# Mutating a minibinder against the Nostoc global nitrogen regulator

The starting design is an 88-residue helical minibinder that rests its third and fourth helices against the crp-type helix-turn-helix domain of the global nitrogen regulator from Nostoc sp. All structures and binding effects described here are computed, not measured.

Target sequence: RDMGSRLVSFLLILCRDFGVPCADGITIDLKLSHQAIAEAIGSTRVTVTRLLGDLREKKMISIHKKKITVHKPV

Starting design: PSEVERLISFYFDKEMEAVKEAKNPEEAKEKVNEILKEMVKALKGEPGLPDNAGLILRMLKVLVGAAKDKKMIYKVAEKLKETMIGSV

On binder helix 3, L55, M59, V62 and L63 cover a largely hydrophobic target surface that includes F10, I13, L14, F18, A36, A40 and I41. Binder R58 lies against target A40, near the similarly charged target R6. On helix 4, binder V76 touches target F18, while binder K79 and T83 meet target D17.

Each mutant is made from, and compared with, the best design so far, called the template.

## V62L and V76G

What happens when one binder valine grows and another loses its side chain? V62L with V76G is predicted to be strongly deleterious.

In the template, V62 fits against target A36, E39 and A40, and V76 against target F18. The mutant cannot be placed reliably on the target. Leucine may crowd its site, while glycine removes a hydrophobic contact and tends to destabilize helices, so either could be responsible. Neither is kept.

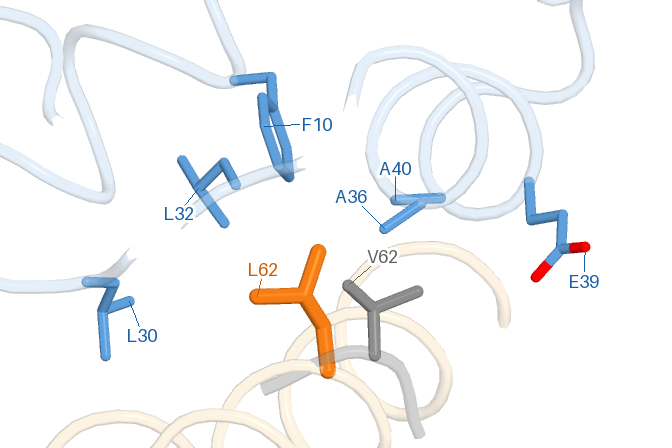
Binder V62L near target F10, A36, E39 and A40, with the old side chain gray, the new one orange and target residues blue. Only one of the repeated predictions is pictured each time, with dashes for its possible hydrogen bonds; some don't hold up in repeat predictions, and the text doesn't count them.

## A18V and L55M

How does the binder respond to two conservative hydrophobic swaps? Together, A18V and L55M are predicted to be neutral, and the template stays.

Binder position 18, on helix 1, makes no lasting target contact with either side chain. M55 keeps leucine's contacts with target S9 and F10 but loses I41. Binder R58 meanwhile trades packing against target A40 for a hydrogen bond to its backbone. These small gains and losses may cancel.

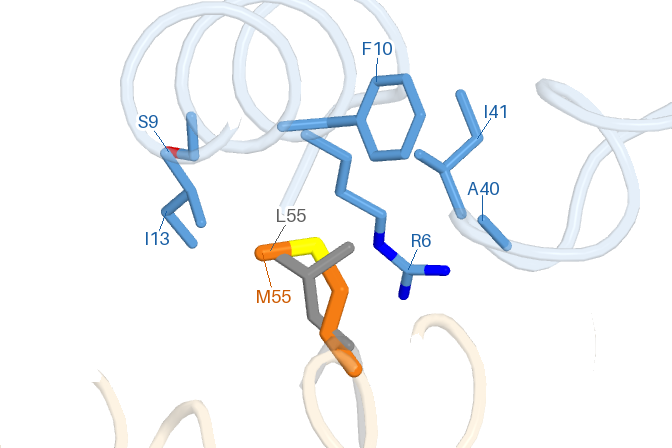
Binder L55M among target S9, F10, I13, A40 and I41.

## L55M and T83R

What if L55M is paired with T83R instead? This mutant scores slightly above the template and replaces it.

Binder T83 forms a hydrogen bond with target D17. The longer, positive R83 makes a salt bridge there and also lies against target I13, though it approaches the positive target R16. M55 only grazes target I13 and A40, and binder R58 and K75 gain hydrogen bonds to the target backbone. The salt bridge is a plausible source of the gain, but T83R is not tested alone.

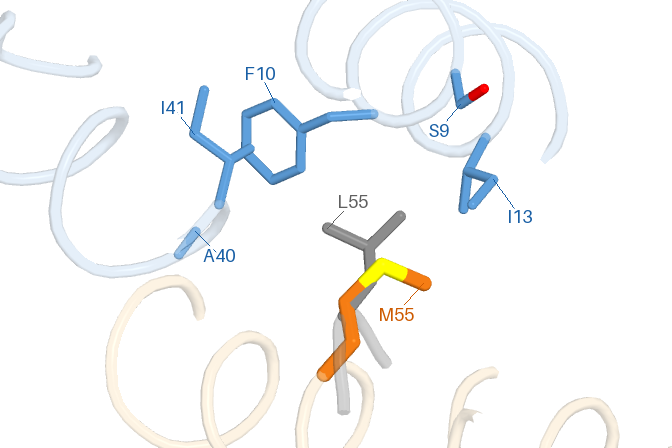
Binder L55M beside target S9, F10, I13, A40 and I41.

## M59I

Does a branched side chain suit the middle of binder helix 3? With M59I, computed binding goes down, so methionine stays.

Both residues touch target F10 and I13, but the surroundings shift. Binder M72 loses target F18 and L30, and binder V62 loses target E39, while binder M55 and L63 pick up contacts. Isoleucine branches close to the backbone and may force a less favorable fit than flexible methionine allows.

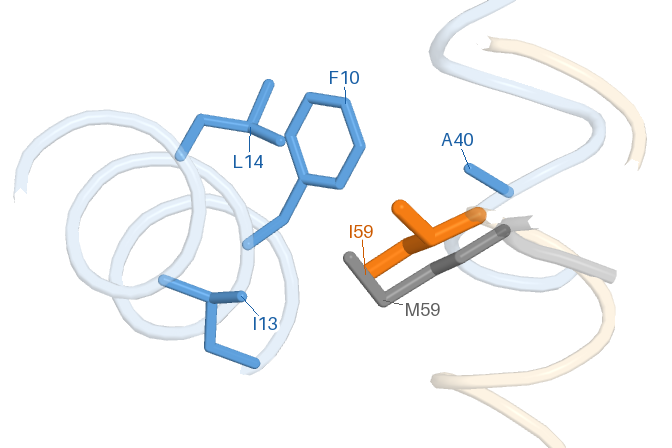
Binder M59I with target F10, I13, L14 and A40.

## G86E

What does a negative charge near the end of binder helix 4 contribute? G86E leaves computed binding about level and is not adopted.

Glycine has no steady partner, whereas glutamate forms a salt bridge with target R16. Other contacts shift both ways, with binder M72 leaving target L30 and binder K75 losing its hydrogen bond to target D17. Such losses, or the cost of stripping water from the charges, may offset the new pairing.

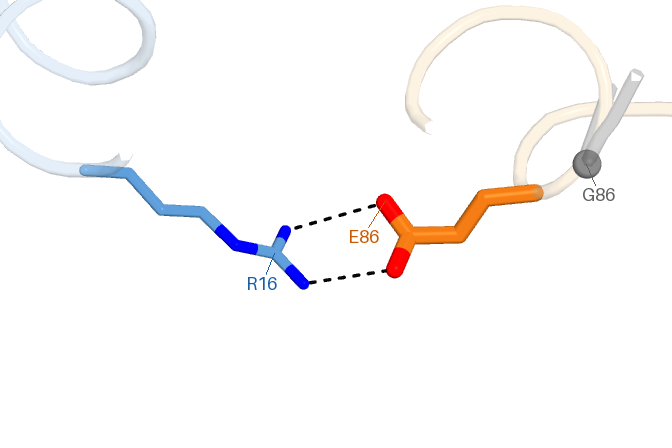
Binder G86E next to target R16.

## M72F and G86E

How does G86E fare alongside M72F? The pair is predicted to be beneficial, and both enter the template.

Binder E86 again pairs with target R16, and F72 touches target F18 and L30, as methionine does. Since G86E alone is neutral, the comparison points to M72F, at least when E86 is present. A rigid aromatic ring probably fits these hydrophobic partners more snugly.

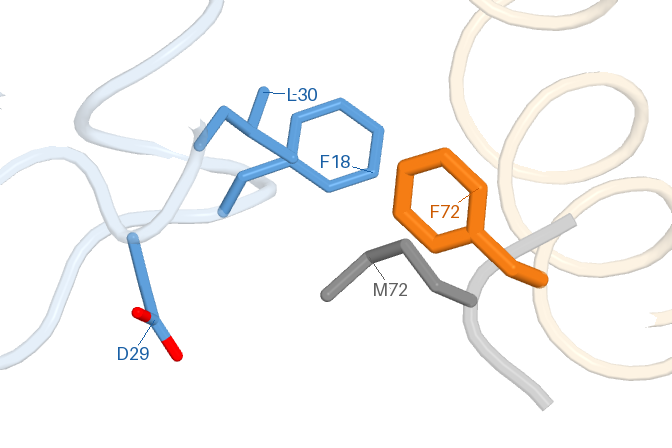
Binder M72F near target F18, D29 and L30.

## K14E and I85M

Do K14E on binder helix 1 and I85M on helix 4 make a difference? The mutant is less likely to bind, by the model, and is set aside.

Neither position holds a target contact before or after. Amid shifts elsewhere, binder R58 loses its hydrogen bond to target A40, and binder K75 leaves target F18. The charge reversal could disturb the binder itself, but the contacts offer no direct explanation.

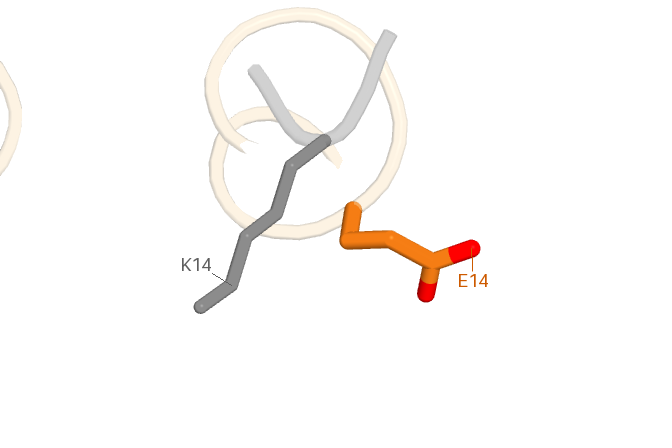
Binder K14E, with no target residue close enough to draw.

## K81F, I85M and S87L

What comes of putting K81F, I85M and S87L together on binder helix 4? Computed binding goes up, and all three are carried forward.

None of these positions engages the target steadily in either design, and the visible gain is binder M55 reaching target I41. The mutations may alter how helix 4 settles within the binder, though the contacts do not establish this. I85M appears in both a losing and a winning mutant, so its own effect is unclear.

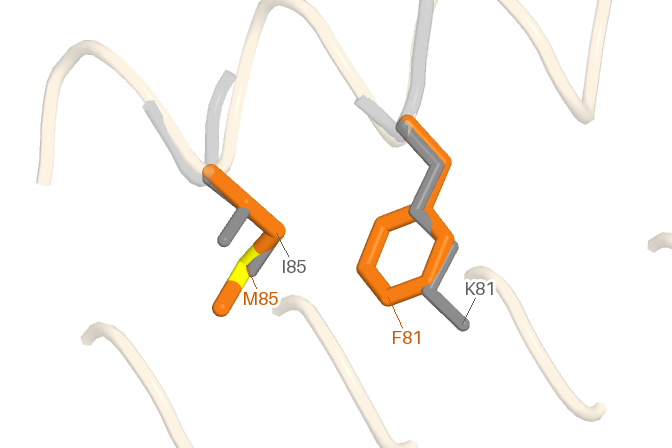
Binder K81F and I85M, with no target residue within drawing range.

## K41Y, K68E and A77V

What is the effect of K41Y on binder helix 2, K68E in a loop and A77V on helix 4? The set is predicted to be harmless but no help, so the template is unchanged.

Old and new side chains alike lack stable target contacts. Binder M55 loses target I41, and binder R58 loses a hydrogen bond to the backbone of target E39, apparently at little cost.

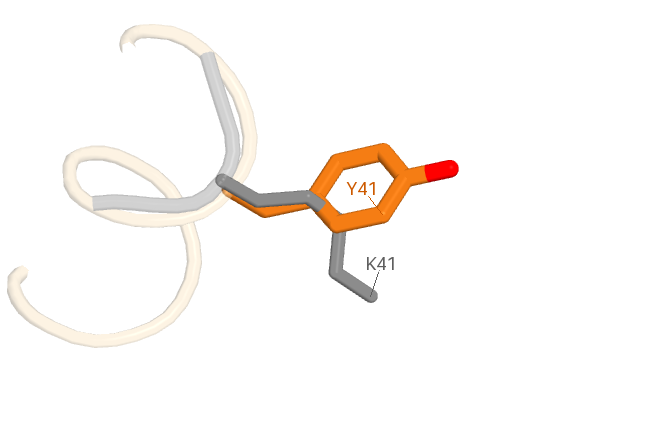
Binder K41Y, with no target residue near enough to show.

## N52E and G54F

How do N52E and G54F, early in binder helix 3, affect the design? They are predicted to be helpful, and the mutant becomes the template.

Binder N52 only brushes target S9, whereas E52 forms a salt bridge with target R1. Position 54 has no steady target partner either way, although replacing glycine may firm up the helix. Charge pairing and helix stability could both contribute.

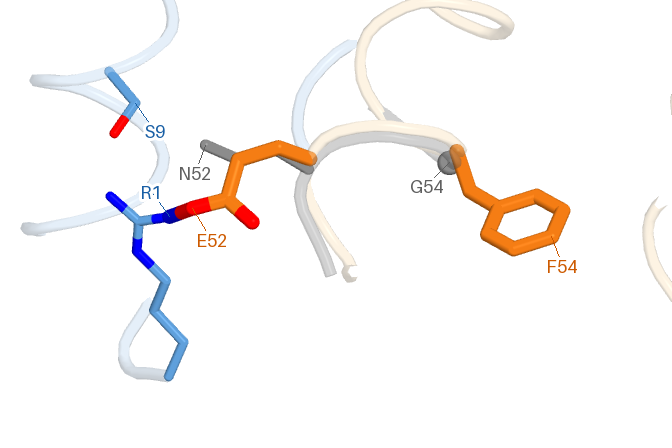
Binder N52E and G54F with target R1 and S9.

## R58W, F72M and L80W

What if the binder takes tryptophans at 58 and 80 while 72 returns to methionine? The combination of R58W, F72M and L80W scores far below the template and is dropped.

No dependable bound arrangement emerges. In the template, R58 hydrogen-bonds to the backbone of target A40, F72 covers target F18 and L30, and L80 skims target I13 and D17. F72M undoes an apparently favorable mutation, and either tryptophan may be too bulky, but their shares cannot be separated.

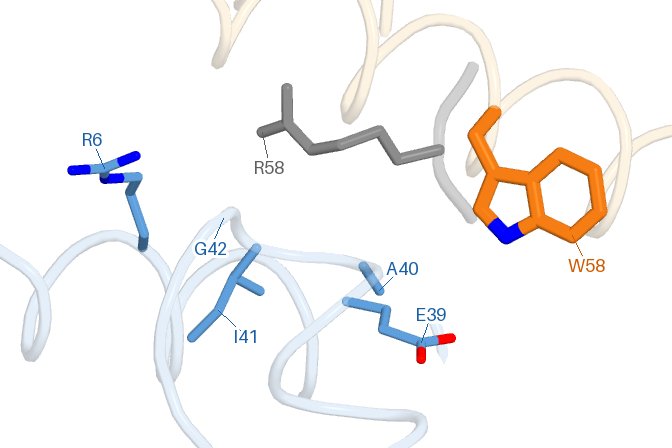
Binder R58W near target R6, E39, A40, I41 and G42.

## V62M and F72V

Can a longer side chain at binder position 62 balance a smaller one at 72? With V62M and F72V, computed binding falls sharply, and the template stands.

M62 keeps target A36 and reaches F10, but gives up E39 and A40. V72 no longer reaches target F18 or L30, and binder K75 also loses target F18. Uncovering that hydrophobic patch is a likely cost, and methionine may also fit poorly in valine's place.

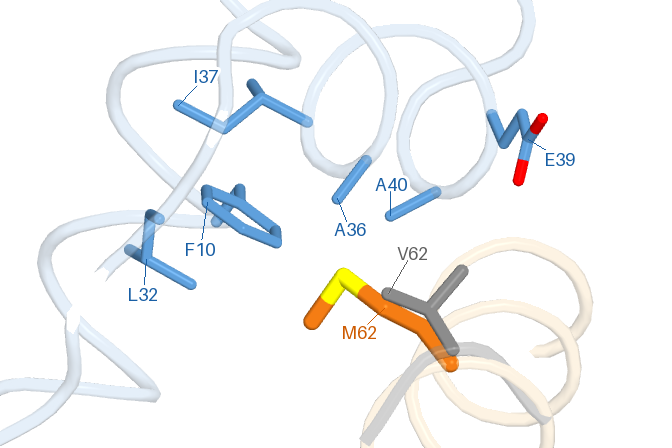
Binder V62M among target F10, L32, A36, E39 and A40.

## E52D

Does the length of the acid at binder position 52 matter? E52D is predicted to be slightly beneficial and is kept.

Both acids form a salt bridge with target R1, and the other contacts are unchanged. Aspartate is one methylene shorter and may give up less freedom on pairing, but the contacts alone do not explain the gain.

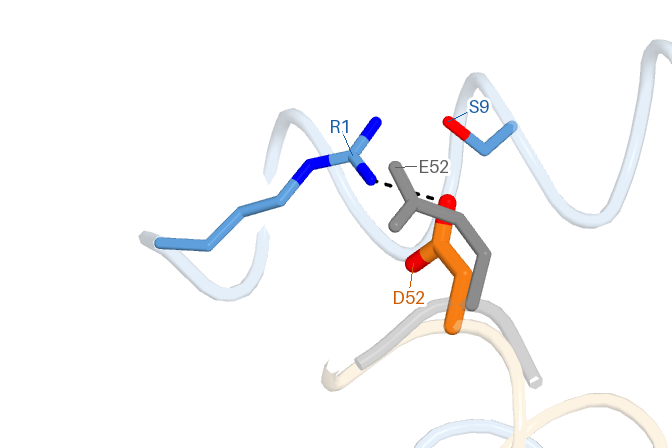
Binder E52D beside target R1 and S9.

## R58L, K75A and R83G

What happens when R58L, K75A and R83G remove positive charges from the binder? The mutant is far less likely to bind, by the model, and is discarded.

Its position on the target is uncertain. Any repulsion from target R6 and R16 should ease, but the binder loses the side chains that hydrogen-bond to target A40, lean on target F18 and form a salt bridge with target D17. Glycine may also weaken helix 4. No single mutation can be assigned the loss.

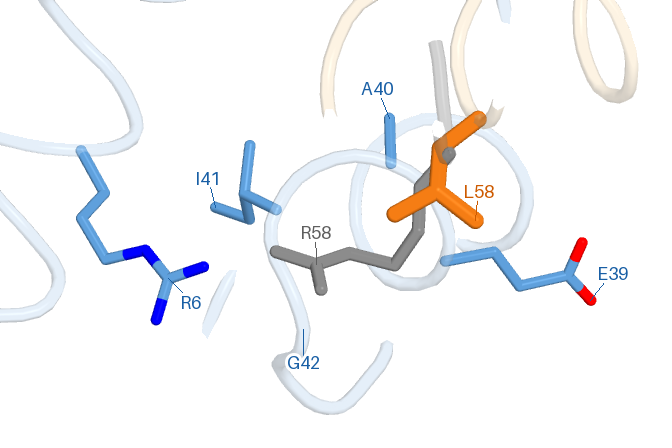
Binder R58L near target R6, E39, A40, I41 and G42.

## The resulting design

The best design is the E52D mutant: PSEVERLISFYFDKEMEAVKEAKNPEEAKEKVNEILKEMVKALKGEPGLPDDAFMILRMLKVLVGAAKDKKFIYKVAEKLFERMMELV

It carries N52D, G54F, L55M, M72F, K81F, T83R, I85M, G86E and S87L relative to the start, and its predicted binding is far better, with a confidently modelled interface.

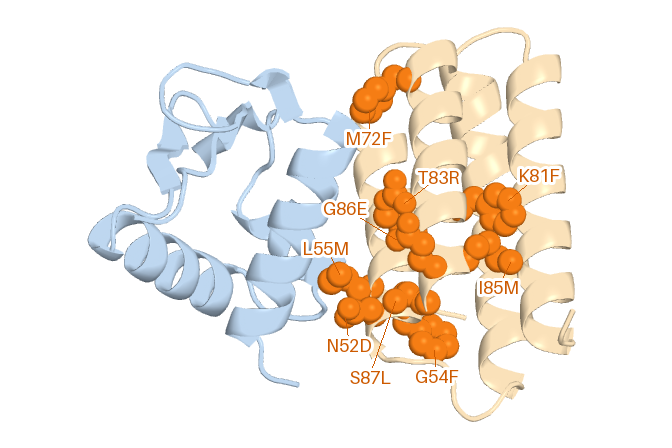
The final complex, with the target pale blue, the binder pale orange and side chains that differ from the start as orange spheres.

## What this target wants from a binder

The predictions favor a hydrophobic center. Binder M55 and M59 cover the area around target F10, with methionine preferred to isoleucine at 59, and compact V62 sits against target A36 and A40. Binder L63, K75, V76 and an aromatic residue at 72 surround target F18.

Around that center, the favored design pairs opposite charges: binder D51 with target R6, a short acid at 52 with target R1, and R83 with target D17. Binder E86 meets target R16, though adding it alone is neutral. Positions outside the interface can also shift predicted binding either way.

The predictions argue against shrinking the side chains around target F18, enlarging binder V62, replacing binder R58 or putting glycine at contact positions in helix 4. Each of these warnings rests on combined mutations, so the individual costs remain uncertain.